# Shaping a minibinder against a MarR family regulator

A tryptophan on a loop is the most distinctive residue of the site considered here, on a MarR family winged helix-turn-helix transcriptional regulator from Psychromonas. Structures and binding outcomes alike are computed predictions, with nothing measured experimentally.

Target sequence: MPHTQLQFDNFIRLMEKNWSNAFQGLYLLFPRVERIAKNIDSHICKSMSERGLLTSDFHLITAIRRSKSSPPYELKPSELCNYMLFSWGGLTKAMKRLESKGIITRINCDDDKRICMIRLTEQGLDIVDQSVMELQNIQQQLLTGFTAEEIALLDKLLAKLLNNIESRQLP

Starting minibinder, 80 residues: SLKERAEKLEEEMEELVQELKEKSKSGLYAGEYKELAEALQDALDDFEEIKDGADEKDIGLYYFIVDLIKAREKEYDEAQ

Folding the sequences together gives this model.
Amino acid sequence: MPHTQLQFDNFIRLMEKNWSNAFQGLYLLFPRVERIAKNIDSHICKSMSERGLLTSDFHLITAIRRSKSSPPYELKPSELCNYMLFSWGGLTKAMKRLESKGIITRINCDDDKRICMIRLTEQGLDIVDQSVMELQNIQQQLLTGFTAEEIALLDKLLAKLLNNIESRQLP
Amino acid sequence: SLKERAEKLEEEMEELVQELKEKSKSGLYAGEYKELAEALQDALDDFEEIKDGADEKDIGLYYFIVDLIKAREKEYDEAQ
Repeated sequence: MPHTQLQFDNFIRLMEKNWSNAFQGLYLLFPRVERIAKNIDSHICKSMSERGLLTSDFHLITAIRRSKSSPPYELKPSELCNYMLFSWGGLTKAMKRLESKGIITRINCDDDKRICMIRLTEQGLDIVDQSVMELQNIQQQLLTGFTAEEIALLDKLLAKLLNNIESRQLP
Repeated sequence: SLKERAEKLEEEMEELVQELKEKSKSGLYAGEYKELAEALQDALDDFEEIKDGADEKDIGLYYFIVDLIKAREKEYDEAQ
């Protein structure tokens, strides 16, 4: 995508030239964050598609992986509810896909025949660990030229903005 | 039997969908309840397609989804 590196510069130029009243009220950090997030999501999507999976699958299996400090890695419904970062659409399909591929399995409670937890299989753990390592390598490359101090400051400022967003109680 | 359990699960899903739809008609979290109702309706539609041949795994998966929806519903109920 070599031509996309100039698209944001063109966005700025056109906004300033043709829509200056809107441009004067614009904080450029917001469209930058949106574009950064889209590109990061595209990397995850590409990595998952090579495994026959979707981005929603990545979010689900990483939620299970981070639930415990040691195996088995498993979640009950209420715990998964707290960790979901994506829309509810496609959840059933994601769980079916992951189970059919042997990436997750179900754990029944002794007292209730209902499913109690979902658990990463050994294959699932390998996939999750490999996927995260791939993401880490991409992130390292994207941060080429940053100092440790710049990275720490950027993270701190983004955390502050995120806190402002999440602490507002919108209807 | 598996058939009886599948029918009971279907009834539970249908009742919960209606409960969420009713809650989605008004209030601070109307949109959130609507999203839950739509997600559960999608799951119910999928379950209805397979229920005649549903095995223990199928039934367990949909119960997990029901419990997940109820957990989020409870959070919205308590937030109001």

That tryptophan, target Trp88, meets the binder's second and third helices. The third also lays Leu61, Phe64 and Leu68 across a largely nonpolar patch that includes target Pro77, Leu80 and Met95. Each design edits the binder and is compared with the incumbent, the best design so far, from which it is made.

## The third helix and the edges of the site

The first design tries Y63E, and predicted binding rises. The binder's Tyr63, in the third helix, rests against target Arg114, whereas the glutamate makes no steady contact. Elsewhere, binder Glu35 gains a hydrogen bond to the backbone of target Trp88, and binder Asp46 replaces Tyr62 in packing against target Thr92 and Lys96. The benefit may therefore be indirect. The edit is kept.

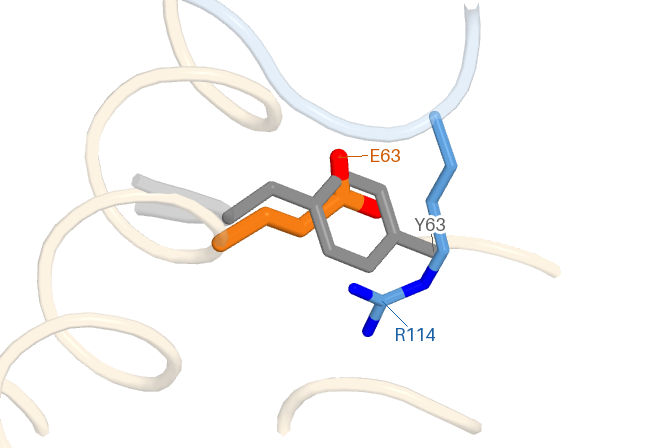
Y63E beside target Arg114, with the old side chain gray, the new one orange and the target in blue. Here and below, any dashes link polar atoms that lie close in one sampled model; only those that persist from model to model count as bonds in the text.

Relative to the incumbent, F64M seems to disfavor complex formation in the model. The binder's Phe64 ring spreads across the nonpolar patch. Methionine retains target Pro77, Met95 and Ile118 and adds Ile115, but gives up Lys76, Leu80, Cys116 and Met117. A flexible chain may fit here less well than a flat ring. Phe64 stays.

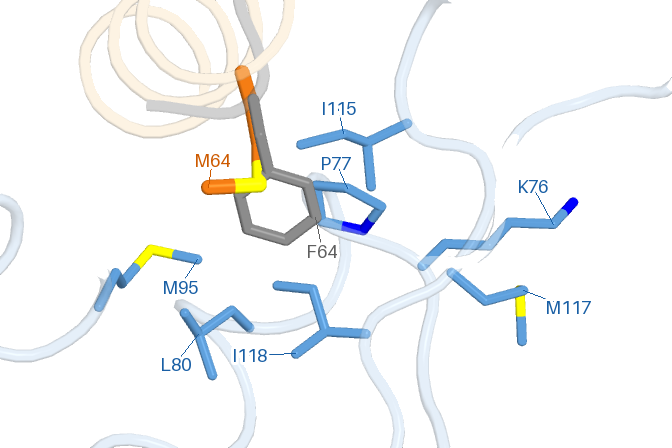
F64M among target Pro77, Leu80, Met95, Ile115 and Ile118.

The prediction for L28R, L40A, D42E and K57R is improved binding. In the binder's second helix, Glu42 hydrogen-bonds to the backbone of target Gly90, plausibly because it reaches farther than aspartate, while position 40 remains out of contact. The binder's loop residue 28 trades a glancing touch on target Arg168 for packing against Pro171. Binder Arg57 preserves the lysine's salt bridge to target Glu99. All four edits carry forward, with no way to apportion credit.

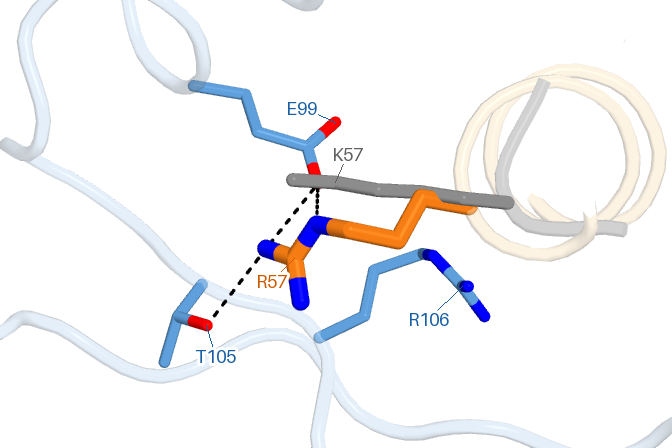
K57R with target Glu99, Thr105 and Arg106.

With Y29F and E75K, modelled binding rises. The binder's loop aromatic, now lacking its hydroxyl, shifts from target Pro171 to Gln169, and the neighboring binder Arg28 gains a hydrogen bond to the backbone of target Arg168. Binder Lys75, in the third helix, only grazes target Asn82. These modest shifts do not single out a cause, and both edits are adopted.

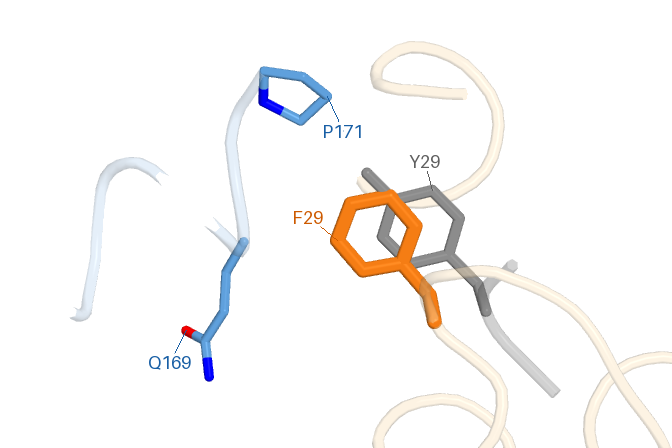
Y29F with target Gln169 and Pro171.

## The flanks of the target's tryptophan

Against the incumbent, L36T, D46H, R57H and R72V are predicted to strongly disfavor complex formation. Binder Leu36 leans on target Trp88 from the second helix, and the smaller threonine loses that contact. Binder His46 forfeits the aspartate's salt bridge to target Lys96. Binder His57 hydrogen-bonds to target Glu99, and binder Val72 still meets target Cys81 and Trp88. Lost packing and lost charge pairing could both contribute, and the set is discarded.

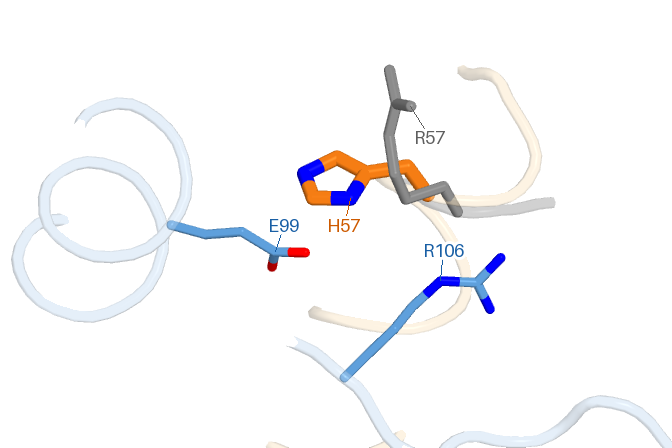
R57H with target Glu99 and Arg106.

For L36F with F64M, the computed result is greatly impaired binding. Although larger than leucine, the binder's Phe36 only skims target Trp88, and binder Met64 again lets go of target Lys76 and Leu80. The drop exceeds that of F64M alone, which suggests a preference for leucine at binder position 36, although the incumbent has changed in between. Neither edit is kept.

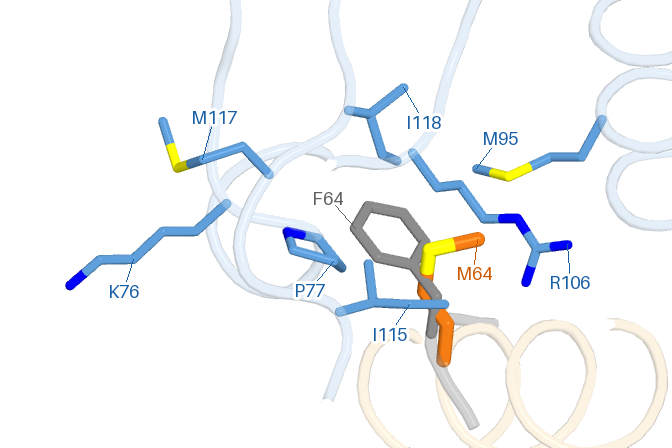
F64M with target Pro77, Met95, Arg106, Ile115 and Ile118.

## Beside the target's C-terminal tail

When E32K and K34L are tried, predicted binding holds steady. In the second helix, binder Lys32 loses the glutamate's hydrogen bond to target Gln169, while position 34 has no steady contact in either form. That peripheral bond appears dispensable. The incumbent stands.

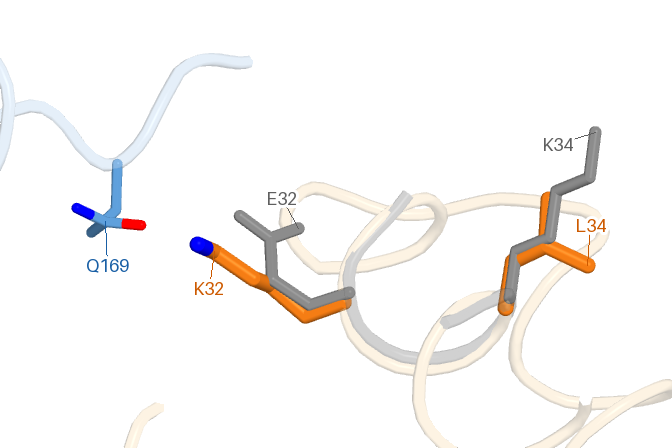
E32K and K34L with target Gln169.

R28Q and R57K seem to leave modelled complex formation unaffected. Glutamine can donate a hydrogen bond just as arginine can, and binder Gln28 keeps the one to the backbone of target Arg168. Binder Lys57 conserves both the positive charge and a backbone hydrogen bond with target Arg106. The edits are not adopted.

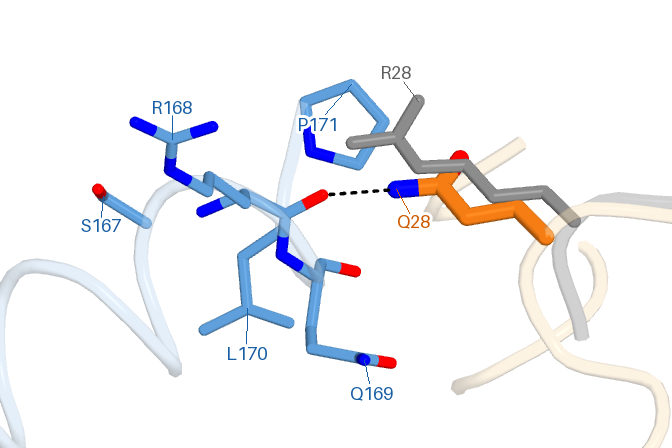
R28Q beside the target segment from Ser167 to Pro171.

## The nonpolar patch and its surroundings

The model's verdict on R28L, L61Y and K75L is severely impaired binding. Binder Leu61 sits against target Met95, Lys96 and Arg106; tyrosine keeps the first two and adds a hydrogen bond to target Glu99. Binder Leu28 cannot make the arginine's side-chain hydrogen bond, binder Leu75 remains marginal, and the salt bridge from binder Glu12 to target Arg114 disappears. The bulkier ring may disturb the fit, but its effect is not isolated. All three edits are dropped.

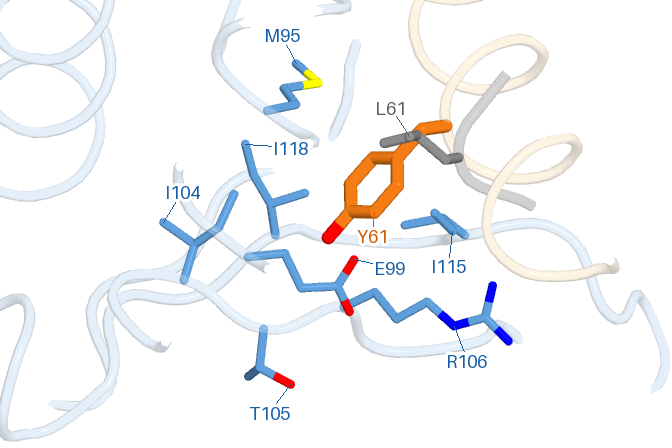
L61Y among target Met95, Glu99, Arg106 and Ile115.

With E42L, A43R and L61N, predicted binding drops sharply. The model cannot place this binder reliably, so only the old contacts offer clues. Binder Glu42 hydrogen-bonds to the backbone of target Gly90, Leu91 and Thr92, which a leucine side chain cannot do. Arginine adds bulk where binder Ala43 brushes target Thr92, and asparagine puts a polar group where binder Leu61 meets target Met95. Any of these could be costly, and none is retained.

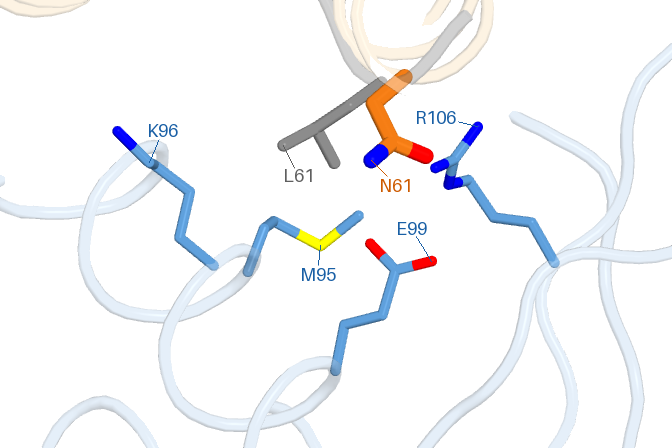
L61N laid onto the incumbent's pose, with target Met95, Lys96, Glu99 and Arg106.

Relative to the incumbent, E48R appears to leave predicted complex formation unchanged. Neither side chain at this second-helix position steadily touches the target, which may explain why charge reversal is tolerated. The salt bridge from binder Glu12 to target Arg114 is lost without evident cost. The incumbent remains.

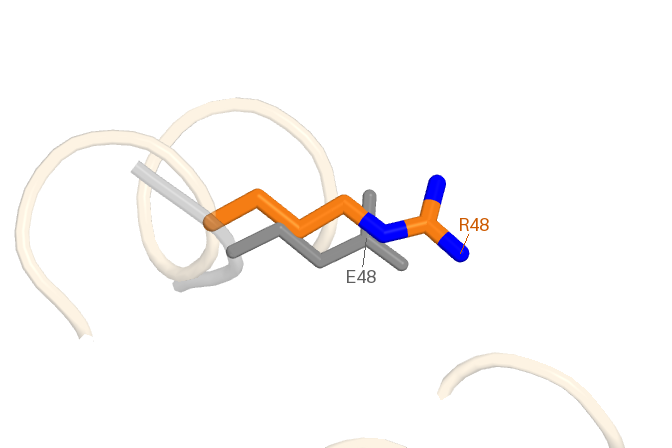
E48R, with no target residue near enough to draw.

The computed outcome for L68Q is greatly impaired binding. In the incumbent, binder Leu68 nestles among target Pro77, Leu80, Cys81, Trp88 and Leu91; with glutamine, no dependable arrangement of the complex emerges. The two side chains are similar in size, so the likely cause is the cost of burying a polar amide among nonpolar groups. Here the effect belongs to a single edit, and Leu68 stays.

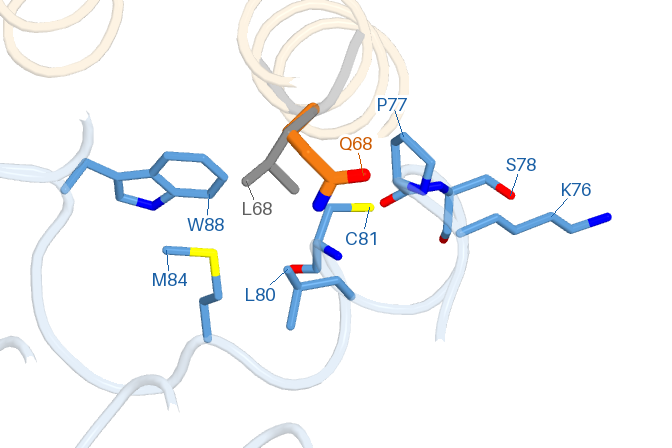
L68Q superimposed on the incumbent's pose, with target Pro77, Leu80, Cys81 and Trp88.

The next design tries E12R, E56Q and F64N, and binding holds steady in the model. Binder Arg12, in the first helix, loses the salt bridge to target Arg114, and binder position 56 stays out of contact. Binder Asn64 retains only target Pro77 from the ring's many partners. New hydrogen bonds from binder Arg72 to the backbone of target Cys81 and Met84 might compensate, but the contacts do not fully explain this tolerance. Lost packing alone thus seems insufficient to account for the methionine result. The incumbent is unchanged.

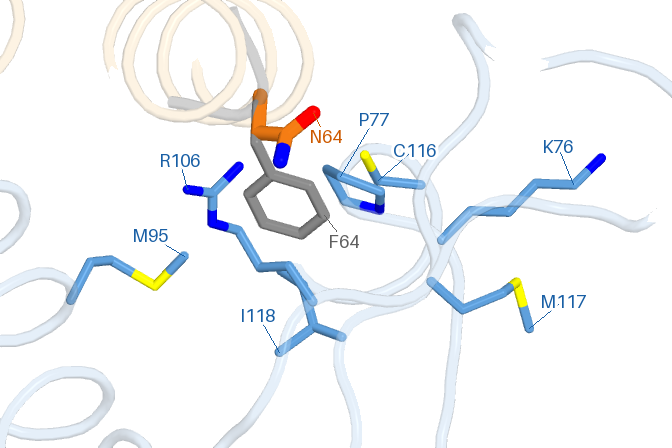
F64N among target Lys76, Pro77, Met95, Met117 and Ile118.

Together, A39Y, L61W and F64Y are expected to strongly disfavor complex formation. Each new ring nevertheless makes a hydrogen bond: binder Tyr39 to target Ser87 and the Trp88 backbone, binder Trp61 to target Glu99, and binder Tyr64 to the backbone of target Leu75. Meanwhile, the binder's Arg28, Phe29 and Glu35 lose contacts. The enlarged side chains may crowd the interface, a reminder that added contacts need not mean a better fit. The set is rejected.

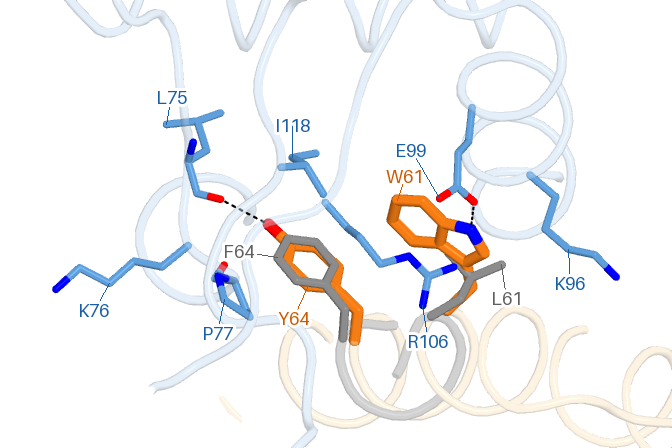
F64Y and L61W with target Leu75, Pro77, Lys96, Glu99 and Arg106.

## The binder's outer positions and polar rim

For V17T, G31F and K70A, the model returns improved binding. These positions, one in each helix, have no steady target contact before or after. Elsewhere, binder Arg72 gains hydrogen bonds to the backbone of target Cys81 and Met84, binder Lys75 settles against target Cys81, and binder Glu35 loses its hold on target Trp88. An indirect change in how the helices sit is possible, though the contacts do not establish it. All three edits carry forward.

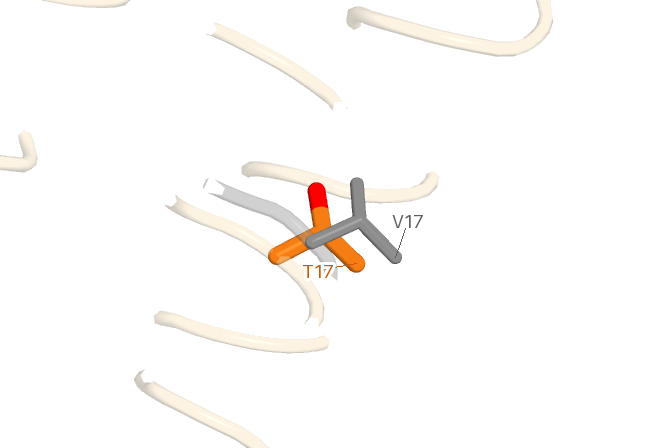
V17T, with no target residue within drawing range.

With R28K, E35H, Y62P and R72A, computed binding falls steeply, and the binder's placement becomes uncertain. The incumbent's Arg28 and Glu35 only graze the target, but its Tyr62 hydrogen-bonds to target Lys96, and its Arg72 both bonds to the target backbone and lies against target Trp88. Proline may distort the third helix, and alanine lacks arginine's reach, but their effects cannot be separated. None of the edits is kept.

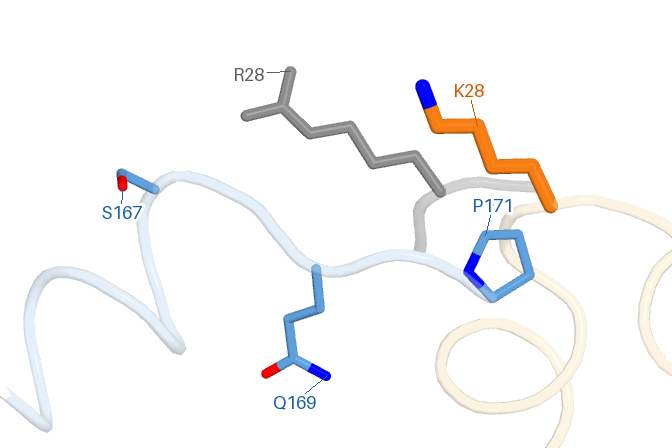
R28K laid onto the incumbent's pose, with target Ser167, Gln169 and Pro171.

K34L alone seems to leave predicted complex formation unaffected. Binder position 34 again makes no steady contact, and although binder Glu35 regains its contacts with target Trp88, no advantage follows. The edit is not adopted.

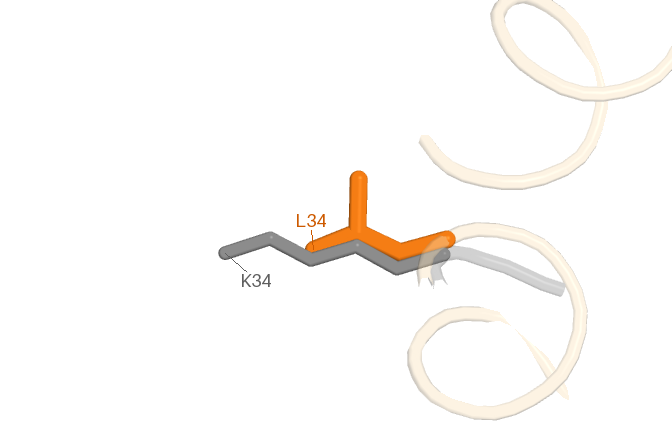
K34L, with no target residue close enough to show.

## The interface as a whole

The best design overall carries V17T, L28R, Y29F, G31F, L40A, D42E, K57R, Y63E, K70A and E75K. It is predicted to bind far better than the starting design, with a confidently modelled interface.

Final sequence: SLKERAEKLEEEMEELTQELKEKSKSGRFAFEYKELAEAAQEALDDFEEIKDGADERDIGLYEFIVDLIAAREKKYDEAQ

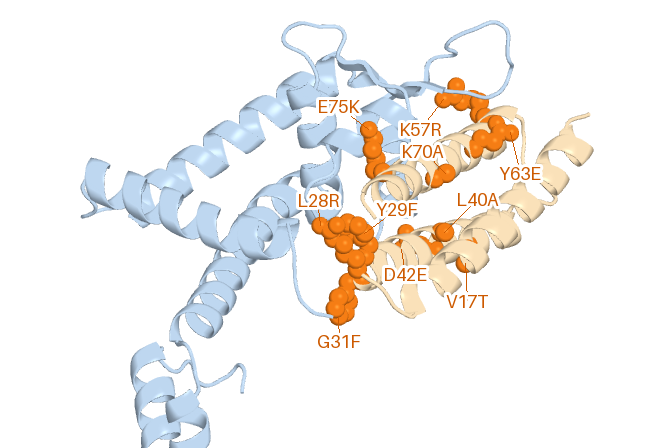
The final complex, with the target pale blue, the binder pale orange and side chains that differ from the start as orange spheres.

The predictions favor a binder whose third helix presents a nonpolar face to the target, extending from Trp88 to Met95. Leucine at binder position 68 has the clearest support. Leucines at 36 and 61 also appear preferred, though their replacements always come with other edits. At binder position 64, phenylalanine is favored over methionine, yet asparagine is tolerated in one combination.

Around this core, the favored design places polar side chains, none tested alone: binder Glu42 and Arg72 bond to the target backbone, while binder Asp46, Arg57 and Asp67 pair with target Lys96, Glu99 and Arg114, respectively. Binder positions 34 and 48 appear permissive. The predictions argue against a polar amide at binder position 68 and, more tentatively, against bulky aromatics at 61, proline within the third helix, and removal of the side chains that bond to the target backbone on either side of its tryptophan.